A phenylalanine on a helix, close to a pair of aspartates, is the landmark of this site on Cmr5, a CRISPR type III-B/RAMP module-associated protein from Dethiosulfovibrio. The binder is an antibody Fv.

Target sequence: MTVTREQCFAQRAFKAVSDRIDGFGGSDRDKKLKEYKSFVRSFPALIQSCGLAQALAFAISKNHGDVVEDLMATLDHQGNSQDFQESVRTCQLRDYMRKSREAMDAAGWVKRYADGLIEDKE

Starting design: VH: EVQLVESGGGLVQPGGSLRLSCAASGYILSDYFTHWVRQAPGKGLEWIGGIHVSFDVTIFSPKFKGRFTISADTSKNTAYLQMNSLRAEDTAVYYCARRDLQRVNYYWGQGTLVTVSS VL: DIQMTQSPSSLSASVGDRVTITCRASSSLYRGFVHWYQQKPGKAPKLLIYSTSYLQSGVPSRFSGSRSGTDFTLTISSLQPEDFATYYCQQLSSDYTFGQGTKVEIK

Predicted complex (target, then binder):
């Protein structure tokens, strides 16, 4: 039985977010978790409103390469963040539109697991 | 108060099957990722796989995918490891562990011994 | 998948010695995280170092973790009698695979 794309995104995003939470440490761990969750919550809408290429560049400019990496893990994208961004910048419009829809869906799963796995703290 | 108790280990012949249980208490098992890890006598730790019931996620080490399956029964607050086509090299103590994301730690059971021998 | 190779597989050391244990990843870990565990005979593993370099609560400061490329290192700056145990790394990049372990024995 073939696993659906949404099932694949769900499994990969769960692992990516879980591992990200494990990856934060030290005295500022709670701050980093809060910053990550906050950015991830807005990221699907950012892709929708600004397009994938701009959303990726914005994430990097705000020191959220971690979110880009977790998106790439969810997409099962091989290579580094620079290769991913380059492929988005240089692909044809049909491929760009497809990549943007897939990335928005994948980012939605990352958001869902960040919401469910990261507790809000005051 | 958080406890995990493995059971179902024992002696089984090569080619046989066995189902291990990981009974959880002090928390709702379906809300956490439960790992299965084994250790052959005098050998190192091997990660088998794990399950998060509420998110419907199961992840396996490639080594064990196909022969082993992981499931859970939320009404019994218990996770299961189904082992098929057992071989002598599957002889080990089998642990379950709950991942604690808040403290980046694991709560481990005491383990259950599986011996595969004719 | 990514293999984690620990070295040495065993070592003998005296109390007060500096001990270094290495885990090497078979390929670049895109996300680069390992956990380090201590296990004593008959007991479940205990987490020492998480996310490569962060000390778990209640673990003495003589334990430290670092990374250089694909090499992850656990260091015990001054070995104590209670540190004779087996140590494992666990990678979190592709799955949750452990290294083969390093047994630290009294000389």
């Amino acid at each position: 039985m073939t696993v659906t794309r949404e099932q694949c995104f769900a499994q990969r995003a769960f692992k990516a977010v879980s591992d990200r939470i494990d990856g934060f440490g030290g005295s500022d761990r709670d701050k980093k978790l809060k910053e990550y969750k906050s950015f991830v919550r807005s990221f699907p809408a950012l892709i929708q409103s600004c397009g994938l290429a701009q959303a990726l560049a914005f994430a990097i400019s705000k020191n959220h390469g971690d979110v880009v990496e977790d998106l790439m893990a969810t997409l099962d994208h091989q290579g580094n963040s620079q290769d991913f961004q380059e492929s988005v910048r240089t692909c044809q419009l049909r491929d760009y539109m497809r990549k943007s829809r897939e990335a928005m869906d994948a980012a939605g799963w990352v958001k869902r697991y960040a919401d469910g796995l990261i507790e809000d703290k005051e | 108060e958080v406890q995990l108790v493995e059971s179902g280990g024992g002696l089984v012949q090569p080619g046989g099957s066995l189902r291990l249980s990981c009974a959880a208490s002090g928390y709702i098992l379906s809300d956490y990722f439960t790992h299965w890890v084994r250790q052959a006598p005098g050998k190192g730790l091997e990660w088998i796989g794990g399950i998060h019931v509420s998110f419907d996620v199961t992840i396996f080490s490639p080594k064990f995918k196909g022969r082993f399956t992981i499931s859970a029964d939320t009404s019994k607050n218990t996770a299961y490891l189904q082992m098929n086509s057992l071989r002598a090299e599957d002889t080990a103590v089998y642990y379950c562990a709950r991942r604690d994301l808040q403290r980046v730690n694991y709560y481990w059971g005491q383990g259950t011994l599986v011996t595969v021998s004719s | 998948d990514i293999q984690m190779t620990q070295s040495p597989s065993s070592l003998s050391a005296s109390v007060g010695d500096r001990v270094t244990i290495t885990c090497r990843a078979s390929s670049s870990l895109y996300r680069g995280f390992v956990h380090w565990y201590q296990q004593k005979p008959g007991k479940a593993p205990k987490l020492l170092i998480y996310s490569t370099s962060y000390l778990q609560s209640g673990v003495p400061s003589r334990f430290s973790g670092s990374r250089s490329g694909t090499d992850f290192t656990l260091t015990i700056s001054s070995l104590q009698p209670e540190d004779f145990a087996t140590y494992y790394c666990q990678q979190l990049s592709s799955d949750y695979t452990f290294g083969q372990g390093t047994k630290v024995e009294i000389k």

All structures and outcomes here are computed by a predictive model, and none has been confirmed by experiment. Residues are numbered sequentially along each chain, without an antibody numbering scheme.

At the start, heavy-chain Phe33, His52, Phe55 and Val57 surround target Phe14, while heavy-chain Arg99 pairs with target Asp19 and Asp22. The light chain covers the glycine-rich target loop from Gly23 to Gly26 and reaches across to Glu69 and Asp70. Each trial is made from, and compared with, the best design so far, called the parent.

## Trial 1: Heavy-chain position 53

Heavy-chain V53A leaves predicted binding essentially unchanged. Neither valine nor alanine at this CDR-H2 position keeps a steady contact with the target, which probably explains why trimming the side chain matters so little. The starting design remains the parent.

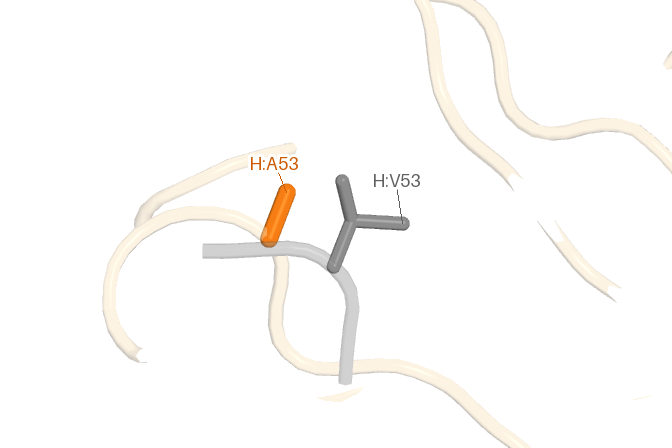
Heavy-chain V53A, with the old side chain gray and the new one orange; target residues, blue in other close-ups, are too distant to appear. Here and below, any dashes link polar atoms that lie close in one sampled model; a bond that most other predictions lack is treated as absent in the text.

## Trial 2: Heavy-chain position 101

Heavy-chain L101I is predicted to impair binding. In CDR-H3, leucine rests against target Ile21 and Leu117 and makes a backbone hydrogen bond to Arg29. Isoleucine keeps the packing and adds target Ser18, but loses the bond. Its branch next to the main chain may disturb the loop's geometry.

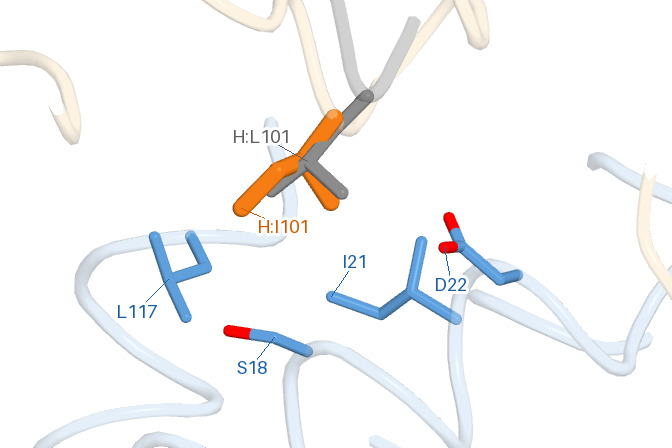
Heavy-chain L101I beside target Ser18, Ile21, Asp22 and Leu117.

## Trial 3: Heavy-chain 58 and light-chain 33

Heavy-chain T58P + light-chain F33R ranks far lower than the parent. The threonine only grazes target Gln11, whereas the phenylalanine lies against Gly23. The variant cannot be placed reliably on the target, so its contacts are unknown. Proline could distort CDR-H2, or arginine could be a poor replacement for a flat ring over glycine.

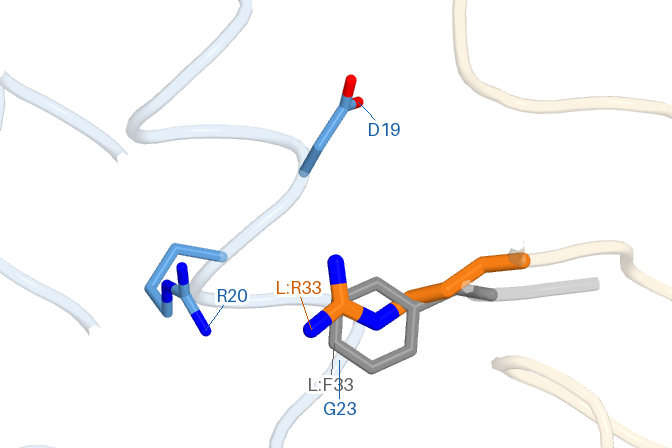
Light-chain F33R with target Asp19, Arg20 and Gly23.

## Trial 4: Light-chain positions 95 and 96

Light-chain D95Y + Y96H brings a large predicted loss. In the parent's CDR-L3, Asp95 hardly reaches target Lys15, while Tyr96 lies against Lys15 and Asp19 and hydrogen-bonds to the latter. No dependable arrangement emerges for the variant. Histidine may be too short to replace tyrosine, although the added bulk at position 95 could also be responsible.

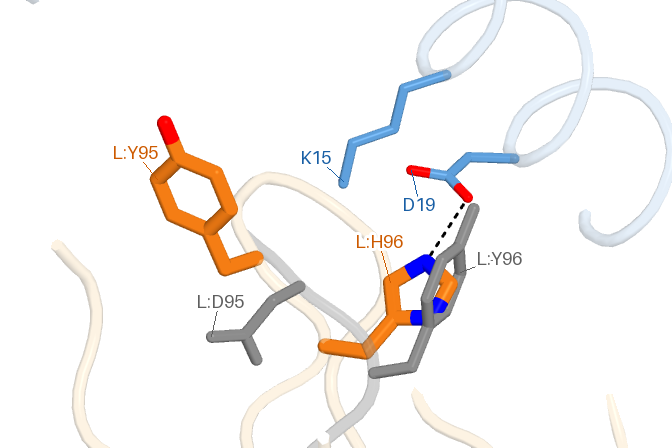
Light-chain D95Y + Y96H near target Lys15 and Asp19.

## Trial 5: Heavy-chain 99 and light-chain 50

Heavy-chain R99L + light-chain Y50G is computed to be strongly unfavorable. The CDR-H3 arginine touches target Ser18 and forms salt bridges with Asp19 and Asp22, and the framework tyrosine covers target Gly25. Leucine cannot pair with the acids, and glycine has no ring to offer. Either change could explain the loss, and the variant's placement is uncertain.

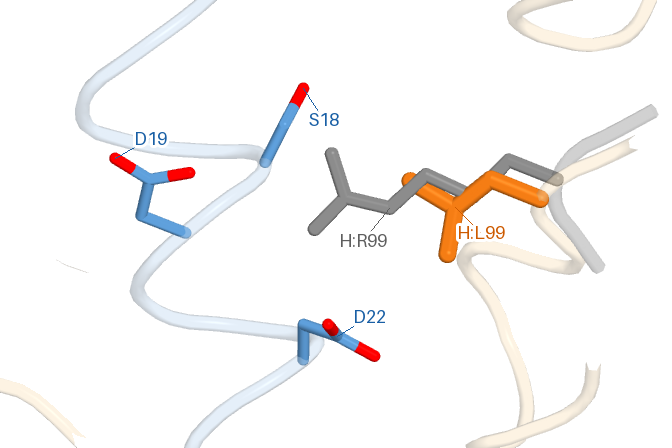
Heavy-chain R99L with target Ser18, Asp19 and Asp22.

## Trial 6: Heavy-chain position 99

Heavy-chain R99F is predicted to impair binding severely. A neutral ring replaces the partner of target Asp19 and Asp22, and the complex is no longer modelled with confidence. Because this substitution stands alone, it points to the arginine itself, most plausibly for its positive charge and hydrogen-bond donors.

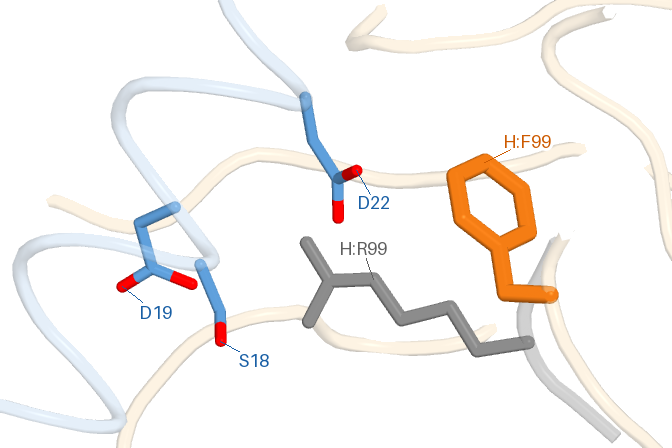
Heavy-chain R99F beside target Ser18, Asp19 and Asp22.

## Trial 7: Heavy-chain 55 and light-chain 95

Heavy-chain F55L + light-chain D95G ranks lower. Like phenylalanine, leucine touches target Phe14, Tyr113, Gly116 and Leu117, and position 95 still only brushes Lys15. Elsewhere, heavy-chain Val104 gains contact with target Arg29, but light-chain Tyr96 loses its hydrogen bond to Asp19. That loss, or a looser fit of leucine in the hydrophobic patch, may account for the result.

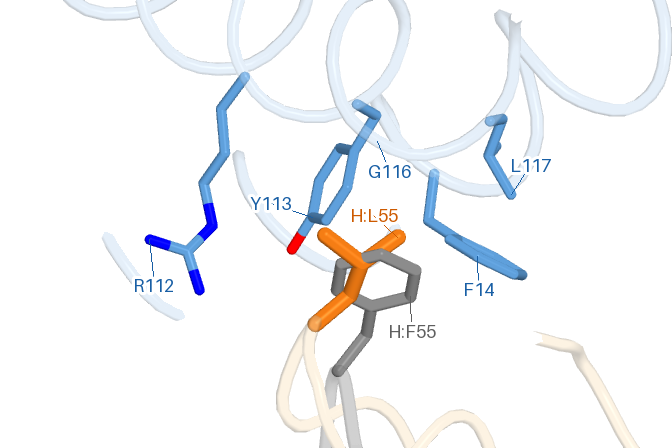
Heavy-chain F55L among target Phe14, Arg112, Tyr113, Gly116 and Leu117.

## Trial 8: Heavy-chain position 59

Heavy-chain I59P gives a predicted loss. Isoleucine leans on target Lys15, whereas proline merely skims Gln11. Hydrogen bonds from the light-chain Ser93 backbone to target Lys15 and from light-chain Tyr96 to Asp19 also disappear, suggesting that proline in CDR-H2 unsettles the neighboring CDR-L3.

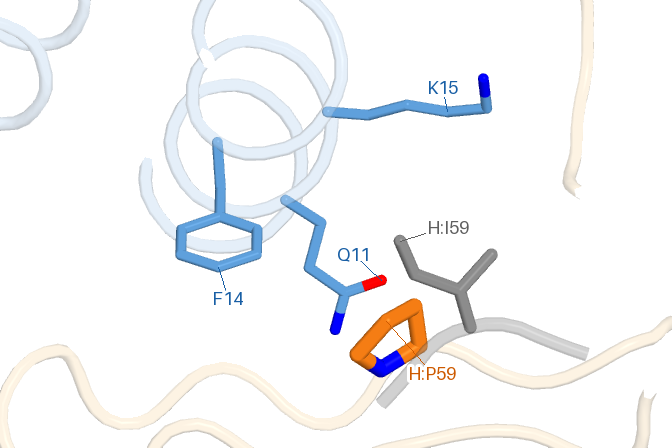
Heavy-chain I59P with target Gln11, Phe14 and Lys15.

## Trial 9: Light-chain position 54

Light-chain Y54L is computed to be highly unfavorable. The CDR-L2 tyrosine lies over target Gly25 and Gly26, and the leucine variant has no trustworthy position on the target. Glycines leave their flat peptide backbone exposed, a surface that an aromatic ring probably covers better than a branched side chain.

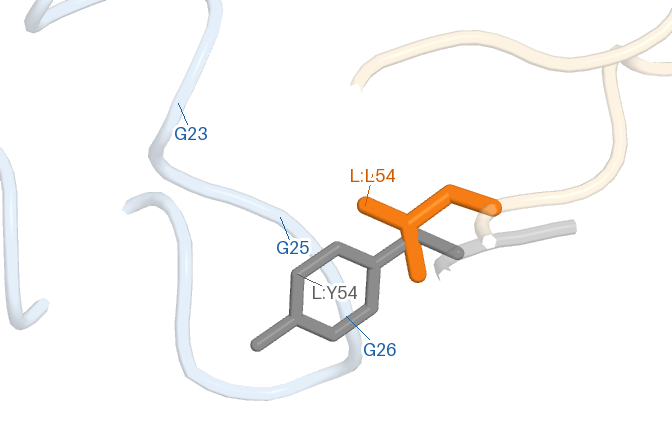
Light-chain Y54L near target Gly23, Gly25 and Gly26.

## Trial 10: Light-chain position 30

Light-chain Y30R is predicted to improve binding, and the variant becomes the parent. Tyrosine's packing against target Glu69 and Asn80 gives way to a hydrogen bond from arginine to the Gly79 backbone. Light-chain Arg31 now touches target Glu69 and Ala73, and light-chain Leu92 meets Asp19. A flexible, positive side chain may suit this acidic neighborhood and let CDR-L1 settle closer.

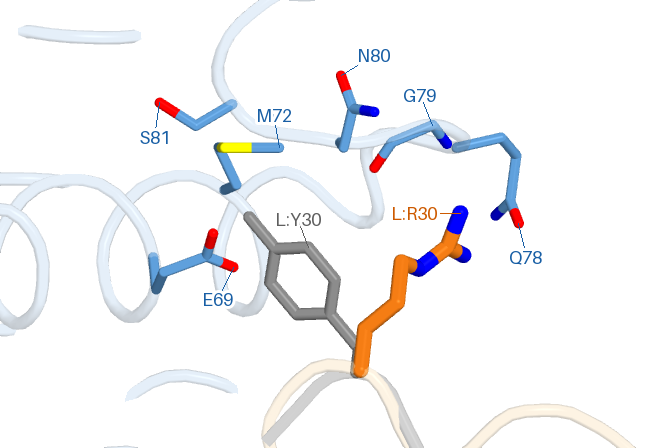
Light-chain Y30R with target Glu69, Met72 and Gln78 through Ser81.

## Trial 11: Heavy-chain 52 and light-chain 95

With heavy-chain H52F + light-chain D95G, the predicted loss is large. Phenylalanine keeps histidine's contact with target Phe14 and adds Leu117, while position 95 stays marginal. However, heavy-chain Arg99 loses target Ser18 and its salt bridge to Asp19, heavy-chain Val104 leaves Asp22, and heavy-chain Arg103 approaches the like-charged Lys121. The larger ring may shift the heavy chain, gaining hydrophobic contact at the expense of charge pairing, though it is not tested alone.

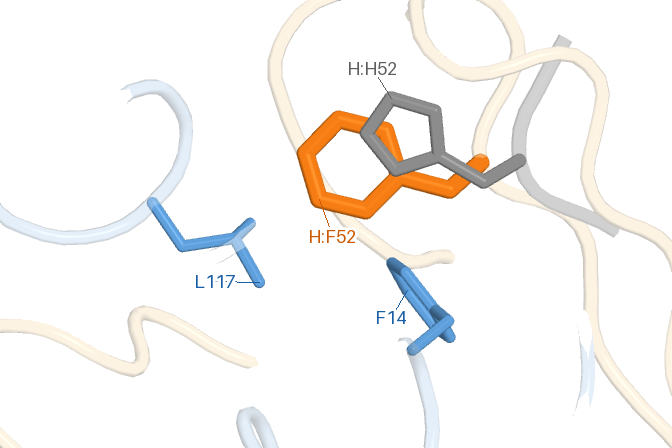
Heavy-chain H52F beside target Phe14 and Leu117.

## Trial 12: Heavy-chain 33 and light-chain 95

Heavy-chain F33Y + light-chain D95G ranks higher, and both substitutions are carried forward. The CDR-H1 ring still meets target Phe14, and glycine, like aspartate, scarcely touches Lys15. Light-chain Phe33 gains target Arg20, but light-chain Arg31 loses Glu69 and Ala73, and light-chain Ser51 loses its hydrogen bond to the Gly23 backbone. These contacts do not explain the gain or assign it to either substitution.

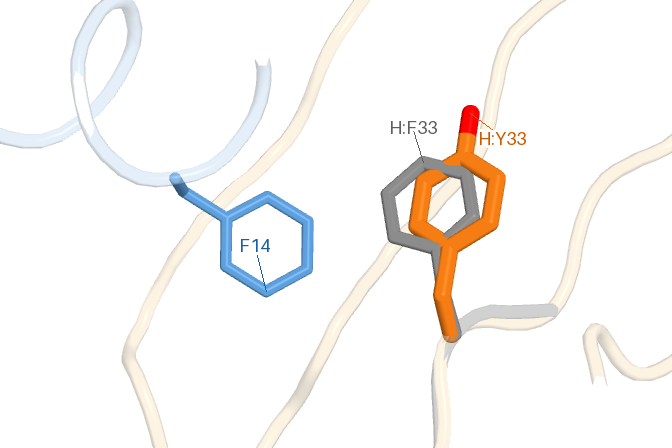
Heavy-chain F33Y next to target Phe14.

## Trial 13: Light-chain positions 30 and 51

Light-chain R30T + S51N is predicted to impair binding greatly. Arg30, which in this parent hydrogen-bonds to the backbone of target His77, gives way to a threonine bonded to that of Gly79. Asparagine keeps serine's contact with target Gly23 and adds a hydrogen bond to its backbone. Meanwhile, heavy-chain Leu101 loses target Ile21, and light-chain His35 loses its packing and hydrogen bond with Asp22. The new bonds may come at the cost of fit along the central helix.

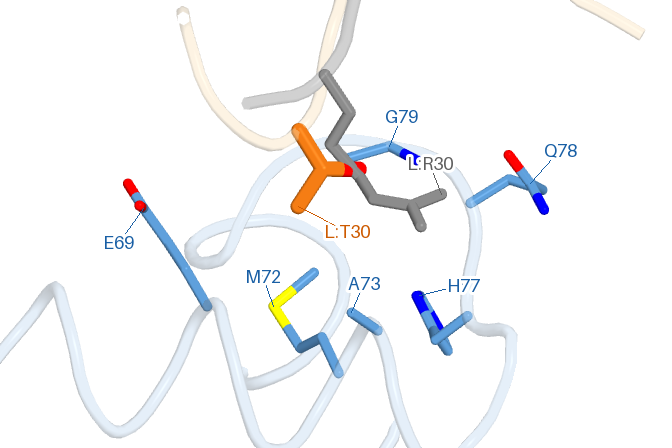
Light-chain R30T with target Glu69, Met72, Ala73 and His77 through Gly79.

## Trial 14: Heavy-chain 101 and light-chain 52

Heavy-chain L101H + light-chain T52V is computed to be favorable and becomes the parent. Histidine gives up target Leu117 but keeps Ser18, Ile21 and the backbone hydrogen bond to Arg29. It also hydrogen-bonds to target Asp22, which light-chain His35 releases. Light-chain Arg31 regains target Glu69, and light-chain Ser51 its bond to Gly23.

A ring that both packs and donates a hydrogen bond seems suited to this border between hydrophobic and acidic surface. Neither residue at light-chain position 52 makes a lasting target contact, but an indirect contribution remains possible.

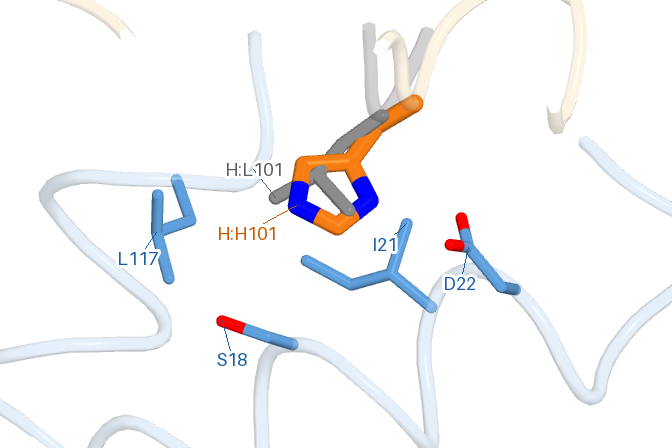
Heavy-chain L101H among target Ser18, Ile21, Asp22 and Leu117.

## Trial 15: Heavy-chain 103 and light-chain 30

Heavy-chain R103E + light-chain R30Y ranks much lower. Glutamate forms a salt bridge with target Lys121 where arginine has no steady partner. Tyrosine exchanges the bond to the target His77 backbone for one to the Glu69 backbone, and lies against Glu69 and Ala73. These reasonable-looking contacts leave the loss unexplained. Trial 10 suggests that the return to tyrosine contributes, but the glutamate's share is unknown.

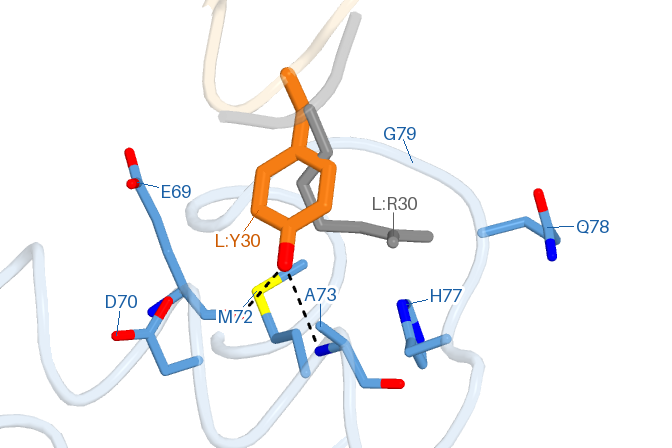
Light-chain R30Y with target residues including Glu69, Asp70, Ala73 and His77.

## Trial 16: Heavy-chain positions 52 and 99

Heavy-chain H52F + R99Q produces a steep predicted loss. The substitutions alter the partners of target Phe14 and of Asp19 and Asp22 together, and no reliable complex results. Glutamine can donate hydrogen bonds but cannot form salt bridges. That is a plausible cause, although H52F also accompanies the loss in trial 11.

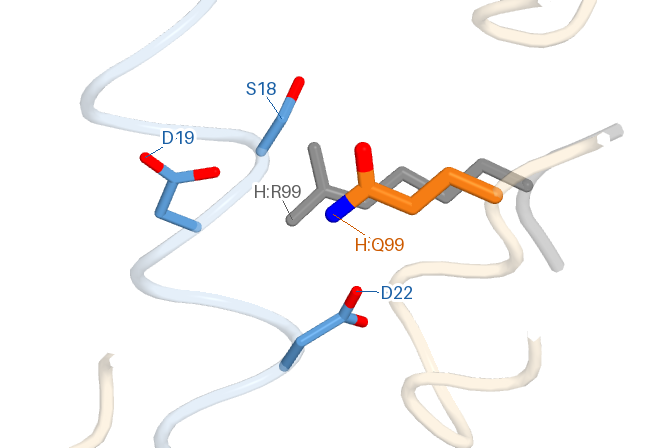
Heavy-chain R99Q, laid onto the parent's pose, with target Ser18, Asp19 and Asp22.

## What the target asks of a binder

The best design comes from trial 14 and carries heavy-chain F33Y + L101H and light-chain Y30R + T52V + D95G. It ranks far higher than the start, and its interface is predicted with confidence.

Final design: VH: EVQLVESGGGLVQPGGSLRLSCAASGYILSDYYTHWVRQAPGKGLEWIGGIHVSFDVTIFSPKFKGRFTISADTSKNTAYLQMNSLRAEDTAVYYCARRDHQRVNYYWGQGTLVTVSS VL: DIQMTQSPSSLSASVGDRVTITCRASSSLRRGFVHWYQQKPGKAPKLLIYSVSYLQSGVPSRFSGSRSGTDFTLTISSLQPEDFATYYCQQLSSGYTFGQGTKVEIK

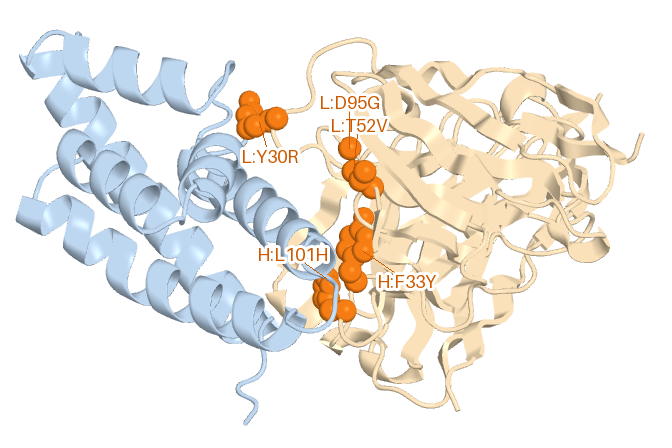
The final complex, with the target pale blue, the binder pale orange and side chains that differ from the start as orange spheres.

The predictions favor positive charge and hydrogen-bond donors facing target Asp19 and Asp22. Heavy-chain Arg99 pairs with both, supported by heavy-chain His101 and light-chain Tyr96 and Arg31, the last also pairing with target Asp70. Around target Phe14 they favor a largely aromatic enclosure of heavy-chain Tyr33, His52 and Phe55, completed by Val57 and Ile59. The target's glycine-rich loop appears to suit flat rings, supplied by light-chain Phe33, Tyr50 and Tyr54. At light-chain position 30, arginine reaching the target backbone near His77 is preferred.

The clearest predicted penalties follow replacing heavy-chain Arg99 with a neutral residue or light-chain Tyr54 with leucine. Proline at heavy-chain position 59 and isoleucine at 101 are also disfavored, and phenylalanine at 52 is suspect, though tested only in combination. Extra contacts alone are a poor guide, since several variants gain them and still rank lower, often while losing a bond to the target's central aspartates.